Scientist: The target is an ACB domain-containing protein: MDEKELEIRFQEAVEIASKMSQSELPQDVQLRLYAYYKQATFGTINYNNSADFDLRNAFKTNAWMQISHLSIDEAKELYTEAIHEIANSKK

The starting nanobody, numbered sequentially along its chain, is: QLQLVESGGGLVQAGGSMRLSCAASGFIFNNEVGWHRQAPGKQRELVAKIYREDTNYDDSVKGRFTISRDNTKNTVYLQMNSLKVEDTAVYYCAALVRVFGFDDEYWGQGTQVTVSS

Co-folded model of the target and the binder:
């Protein structure tokens, strides 16, 4: 897939996600999408930061770390596919 | 990892103008970015924010300050006109990354703006 085409599809998926009723998704799906988005947008986490002790923050940090092996493009593809699958299942 | 770096602060006379820049290490179009300020002895307050095409301003700066973004440079600007002594503060760039109820806040180190009479 062309990098420009992938970027367009990724941004389209982000727009679709912004209109979703997010609380209706299972928490593990939400965490996975969070991790894909963060990897796709900002790259691999720097987890040397010790400032956050909330359990919800720990879950999101762990989810992002677990996919550190994905390239930015792989994360964009996975995010985009997941969002479209969710959107299509609601038709 | 997202990093924010402010620049453009300094000393300016009342009535003058100054532009602040906030450079981001990643693409932030789909994330809220704002300028906050903290004067000595005061609480940090929101000055202006931008999310995609939407902007919002504190009443004290409306009509004088303009927030804008250059997506090709991943940079957010604050144009400050008609500056007043009460605008003297440390100005911070902040980004809110909100994904499915997971909010991440990122803050720059701040840049000093001093308005002299």
């Amino acid at each position: 897939m062309d990098e420009k085409e992938l970027e367009i599809r990724f941004q389209e998926a982000v727009e679709i996600a912004s209109k979703m009723s997010q609380s209706e998704l299972p928490q593990d799906v939400q965490l996975r999408l969070y991790a894909y988005y963060k990897q796709a947008t900002f790259g691999t986490i720097n987890y040397n930061n010790s400032a956050d002790f909330d359990l919800r923050n720990a879950f999101k940090t762990n989810a992002w770390m677990q996919i550190s092996h994905l390239s930015i493009d792989e994360a964009k593809e996975l995010y985009t596919e997941a969002i479209h699958e969710i959107a299509n299942s609601k038709k | 990892q997202l990093q924010l770096v402010e620049s453009g602060g300094g000393l300016v006379q009342a009535g003058g103008s100054m532009r602040l820049s906030c450079a981001a290490s990643g693409f932030i179009f789909n994330n809220e970015v704002g300028w906050h300020r903290q004067a000595p002895g005061k609480q940090r307050e929101l000055v202006a924010k931008i999310y995609r095409e939407d902007t919002n301003y504190d009443d004290s700066v409306k009509g004088r300050f303009t927030i804008s973004r250059d997506n090709t440079k991943n940079t957010v600007y604050l144009q400050m006109n008609s500056l007043k002594v009460e605008d003297t503060a440390v100005y911070y760039c902040a980004a809110l990354v909100r994904v499915f109820g997971f909010d991440d806040e990122y803050w720059g180190q701040g840049t000093q703006v001093t308005v002299s009479s």

Colleague: All structures and binding outcomes here are computed rather than measured.

Scientist: What is the verdict on F100I, in the binder's CDR3?

Colleague: Neutral; predicted binding is flat. I100 rests against the target's A17, M20, L25 and Q30, a largely hydrophobic patch. The starting design has no reliable placement on the target, so there are no old contacts to compare. It remains our reference, the best design so far.

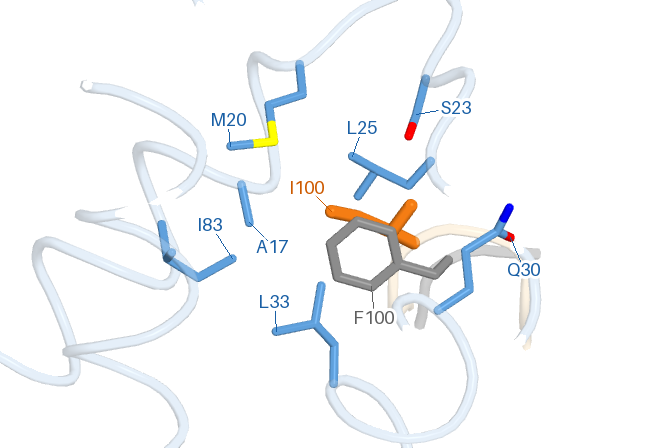
F100I is shown with the old side chain gray, the new one orange and target residues, including A17, M20, L25 and Q30, blue. Throughout, dashed lines are the polar contacts of just the one model drawn; the text goes by what most predictions agree on, which may be fewer bonds.

Scientist: Is the D103W variant, also in CDR3, a better binder than the reference?

Colleague: No, it's predicted to be poorer. A small acid becomes a bulky aromatic, but neither version docks convincingly, so contacts can't explain the loss.

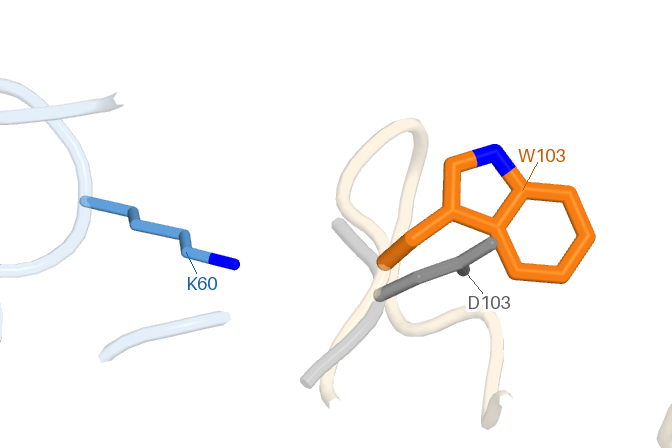
D103W is shown with the target's K60.

Scientist: Does F100R improve the fit to the target?

Colleague: No, modelled binding is about the same. With either the ring or a positive charge here, the binder's placement is uncertain.

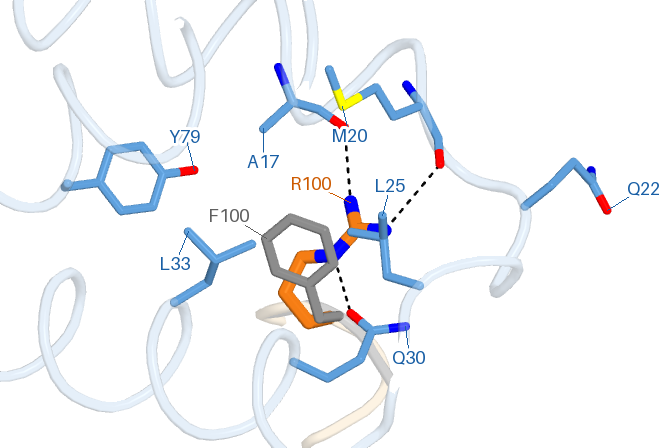
F100R is shown among target residues including M20, Q22, L25 and Q30.

Scientist: What happens if we go with I28L, in CDR1?

Colleague: Very little, by the prediction. L28 makes no consistent contact with the target, which may be why exchanging similar side chains hardly matters.

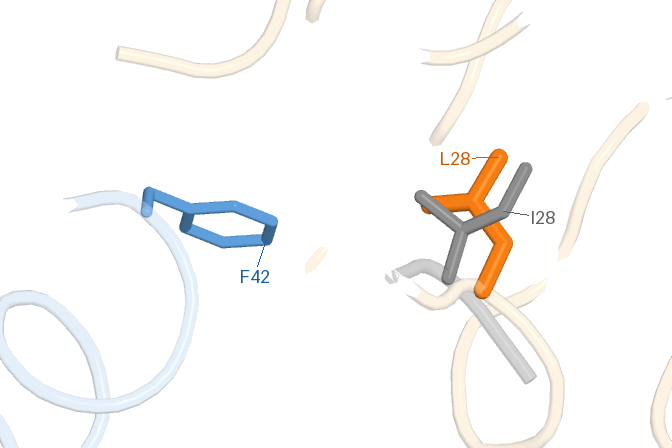
I28L is shown with the target's F42.

Scientist: How would you judge N31W, in the same loop?

Colleague: Neutral; computed binding stays level. W31 leans on the target's F42, but this aromatic pairing brings no evident advantage over the starting design.

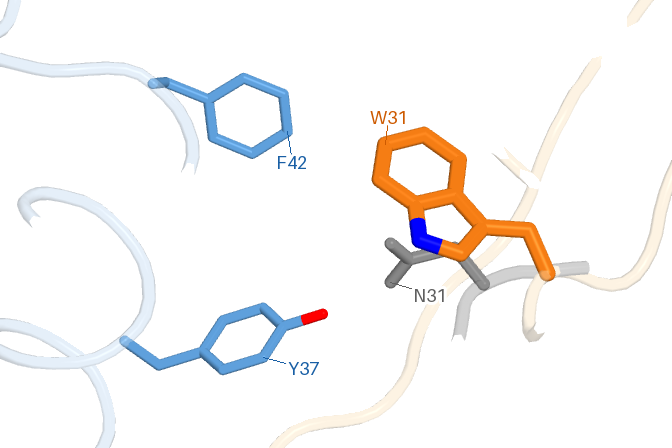
N31W is shown with the target's Y37 and F42.

Scientist: Does F102N, in CDR3, make a better binder?

Colleague: No, a poorer one is predicted. A large hydrophobic ring gives way to a small amide, though without a dependable pose for either I can't name a lost contact.

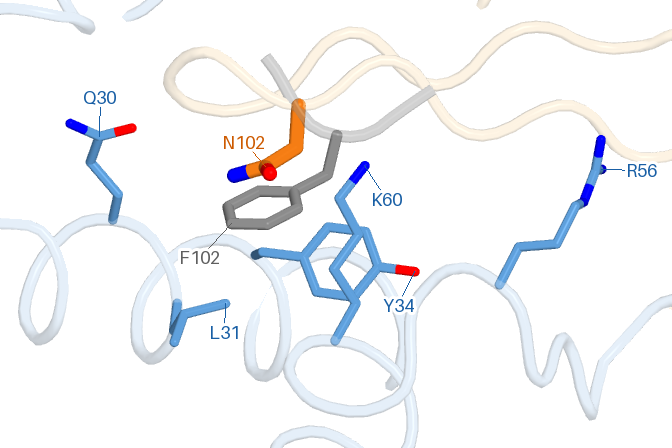
F102N is shown with the target's Q30, L31, Y34, R56 and K60.

Scientist: Does F100H complement the target better?

Colleague: No, expected binding is unchanged, and the pose is still unresolved. Hydrophobic, charged and polar replacements at this position all score like the starting design.

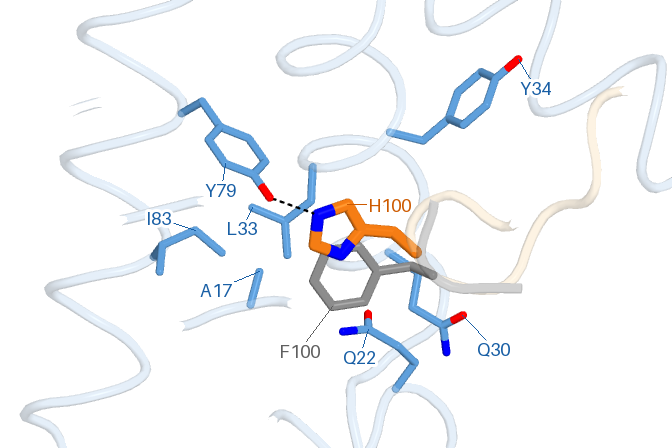
F100H is shown among target residues including A17, Q22, Q30 and L33.

Scientist: What does F102E do to binding?

Colleague: It gets weaker in the prediction. Glutamate puts a negative charge where the ring was, and again there is no trustworthy structure to interpret.

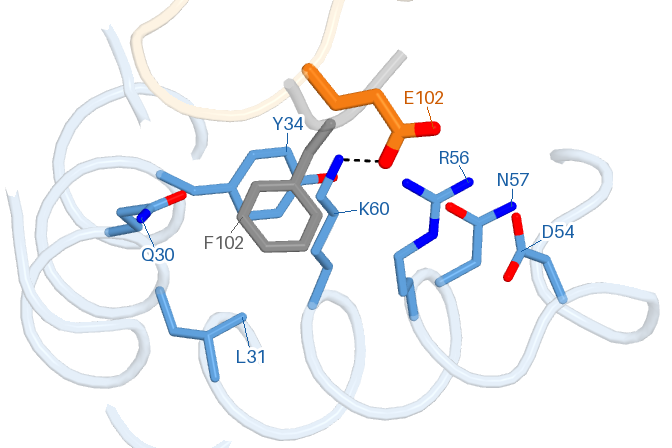
F102E is shown among target residues including L31, Y34, R56 and K60.

Scientist: What is your verdict on F102S?

Colleague: Unfavourable; predicted binding goes down. The placement stays uncertain, but an amide, an acid and a small hydroxyl all do worse here, suggesting that phenylalanine's bulk or hydrophobicity matters.

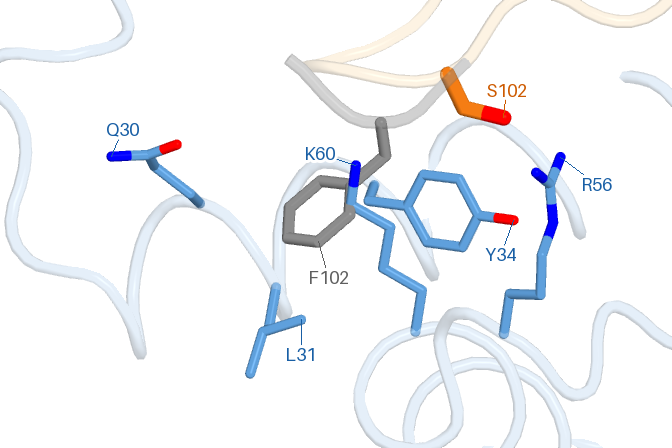
F102S is shown with the target's Q30, L31, Y34, R56 and K60.

Scientist: Is the F27M variant, in CDR1, better than the reference?

Colleague: No, they're predicted to be on par. Trading the ring for a flexible hydrophobic chain leaves the docking unsettled. The starting design is still the reference.

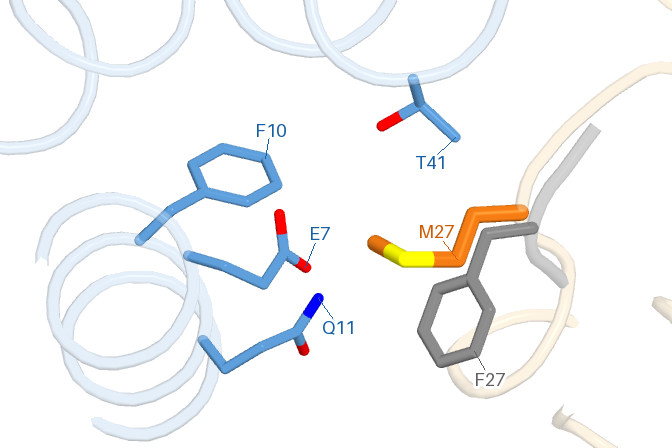
F27M is shown with the target's E7, F10, Q11 and T41.

Scientist: Does G101Q, in CDR3, improve complementarity?

Colleague: Yes, modelled binding improves, and the binder now has a defined pose. Q101 lies against the target's Q27 and Q30. Its side chain hydrogen-bonds to Q30, and it makes backbone hydrogen bonds with Q30 and R56. Glycine has no side chain to offer these polar neighbours, so the new amide plausibly helps seat the loop. This variant becomes the reference.

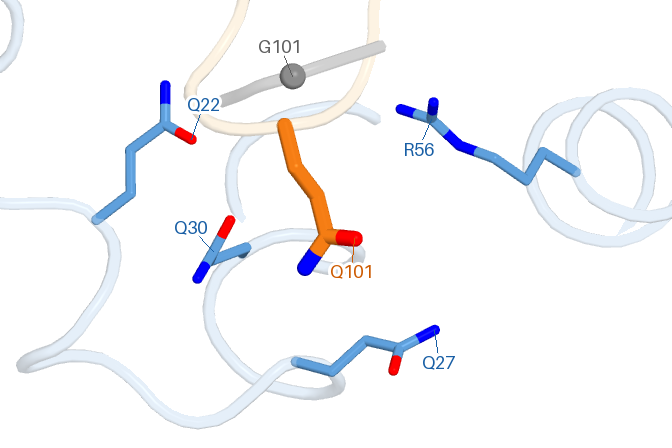
G101Q is shown with the target's Q22, Q27, Q30 and R56.

Scientist: What happens with N31M+V97D, in CDR1 and CDR3?

Colleague: Predicted binding improves. N31 hydrogen-bonds to the target's Y37, whereas M31 sits against its F42. V97 touches the target's Y37, K38 and F42, whereas D97 stays against Y37 and hydrogen-bonds to it. Elsewhere, the binder's F102 gains contact with target R56, and its V99 loses contact with target L33.

The two positions seem to trade roles, with 97 taking the polar bond and 31 covering the hydrophobic ring. Neither substitution is tested alone, so neither gets the credit. Both carry forward.

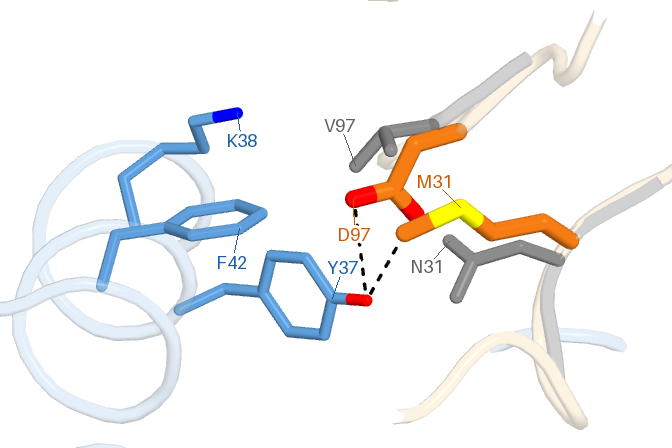
N31M+V97D is shown with the target's Y37, K38 and F42.

Scientist: How do you rate F27Y+Y106R, again in CDR1 and CDR3?

Colleague: Strongly unfavourable; computed binding drops steeply. In the reference, F27 touches the target's Q11 and Y106 hydrogen-bonds to its K38. The variant has no reliable pose. Arginine near that lysine could be repelled, but the added hydroxyl at 27 might also contribute. The reference stays.

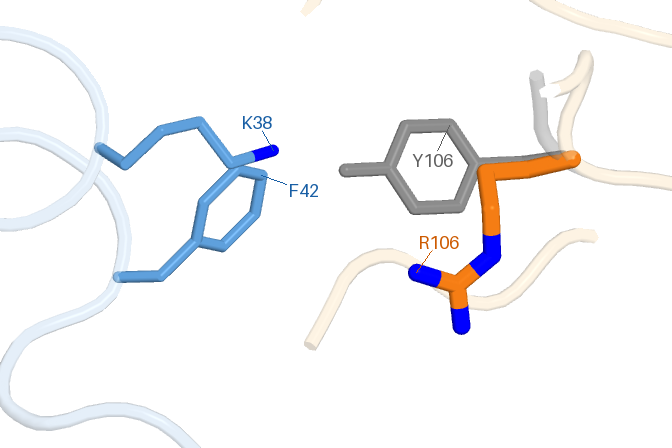
Y106R is shown with the target's K38 and F42, with the variant laid onto the reference pose.

Scientist: Is the D103Y variant a better binder than the reference?

Colleague: Yes, it's predicted to be the better one. Both residues make a backbone hydrogen bond with the target's K60, so the local contacts don't explain the gain. The binder's V99 regains target L33 while its F102 loses target R56, which may reflect a small shift of the loop. D103Y joins the reference.

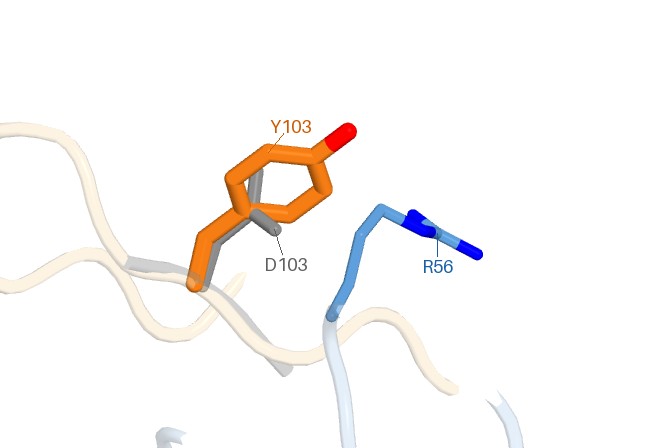
D103Y is shown with the target's R56.

Scientist: Does F100Q improve the match at the interface?

Colleague: No, predicted binding worsens greatly. F100 nestles among the target's A17, M20, L25, Q30, L33 and I83, with a backbone hydrogen bond to Q22. Q100 instead lies against the target's L33, Y34, Y37 and Y79, hydrogen-bonding to Y79.

Other contacts move too. The binder's V99 leaves target L33 for V14 and a backbone bond with Q22. Its R52 goes from packing against target E15 to forming a salt bridge with it, and its D97 loses a salt bridge with target K38. I infer that the ring anchors this pose in a hydrophobic pocket that suits an amide poorly. The earlier substitutions at 100 may be neutral because the starting design has no settled pose to lose. We keep F100.

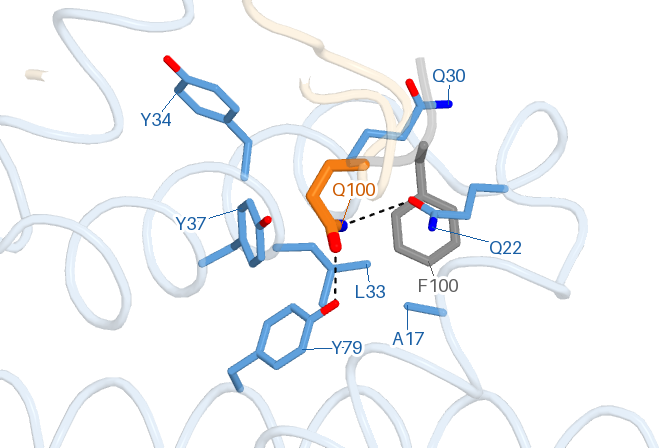
F100Q is shown among target residues including L33, Y34, Y37 and Y79.

Scientist: What happens to binding with D104F, in CDR3?

Colleague: It's expected to get far weaker. D104 presses against the target's Y34, hydrogen-bonds to it, and forms salt bridges with its K38 and K60. Phenylalanine can supply neither the charge nor that hydrogen bond, which probably explains why the variant no longer docks convincingly. D104 stays.

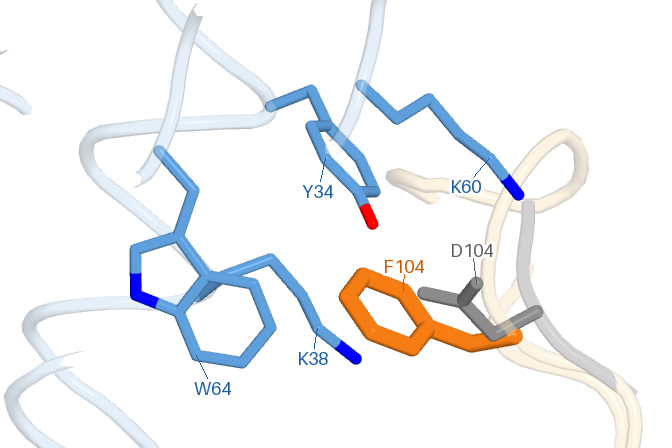
D104F is shown with the target's Y34, K38, K60 and W64, with the variant laid onto the reference pose.

Scientist: What verdict does Y103V get?

Colleague: Neutral; modelled binding is flat. V103 keeps the backbone bond with target K60, and the binder's L2 picks up contact with target F42. The ring therefore seems dispensable. Tryptophan does worse than aspartate in the starting design, though, so removing the charge isn't always a benefit. The reference keeps Y103.

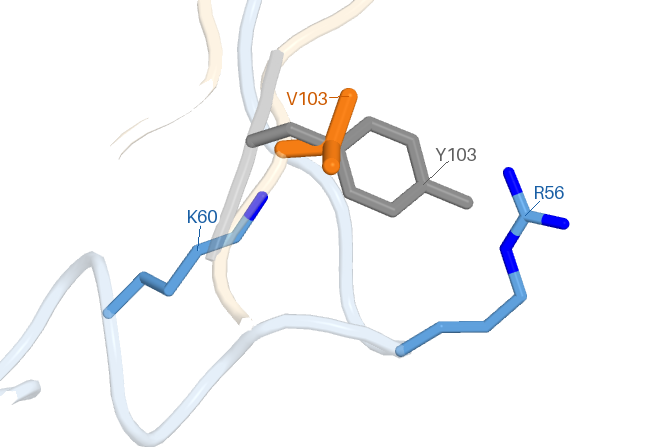
Y103V is shown with the target's R56 and K60.

Scientist: Does F100I+Q101T improve complementarity?

Colleague: No, predicted binding is far worse. In the reference, F100 fills its pocket, while Q101 touches the target's Q27 and hydrogen-bonds to its Q30. The variant can't be placed with confidence. Shorter, branched side chains may fail to reach those partners, but their effects can't be separated, since F100I alone is tested only in the starting design. Neither is kept.

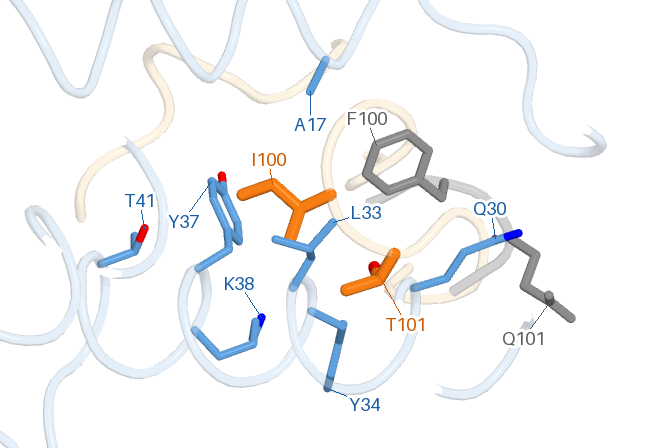
F100I+Q101T is shown among target residues including A17, Q30, L33 and Y34, with the variant laid onto the reference pose.

Scientist: Which design is best overall?

Colleague: The one carrying N31M+V97D+G101Q+D103Y. It is predicted to bind far better than the start, although confidence in its interface is only moderate. Its sequence is: QLQLVESGGGLVQAGGSMRLSCAASGFIFNMEVGWHRQAPGKQRELVAKIYREDTNYDDSVKGRFTISRDNTKNTVYLQMNSLKVEDTAVYYCAALDRVFQFYDEYWGQGTQVTVSS

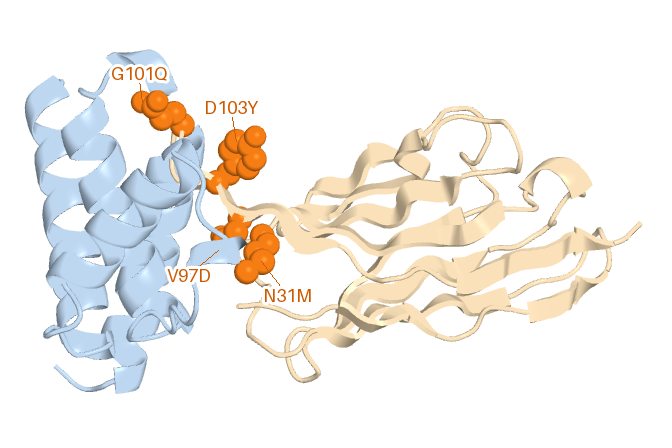
The whole final complex is shown with the target pale blue, the binder pale orange and side chains that differ from the start as orange spheres.

Scientist: What does this target want from a binder?

Colleague: The predictions favour an interface carried mainly by CDR3, with hydrophobic side chains at its centre. The binder's F100 occupies the pocket around target M20, L25, L33 and I83. Its V99 meets target L33, Y34 and Y37, and its F102 lies across target Q27, Q30, L31, Y34 and K60.

Around these, they favour matched polar groups: glutamine at 101 for the target's Q30, aspartate at 104 for its Y34, K38 and K60, and tyrosine at 106 for its K38. Aspartate at 97, facing target Y37 and K38, is favoured together with methionine at 31, on target F42. Position 103 bonds through the backbone, and tyrosine or valine serves about equally. At the edges, the binder's Q1, N30, Y51 and R52 also touch the target, but their importance is untested.

The predictions argue against polar replacements for F102, glutamine at 100, phenylalanine in place of the acid at 104 and, at least in the starting design, tryptophan at 103. They also disfavour the pairs F27Y+Y106R and F100I+Q101T.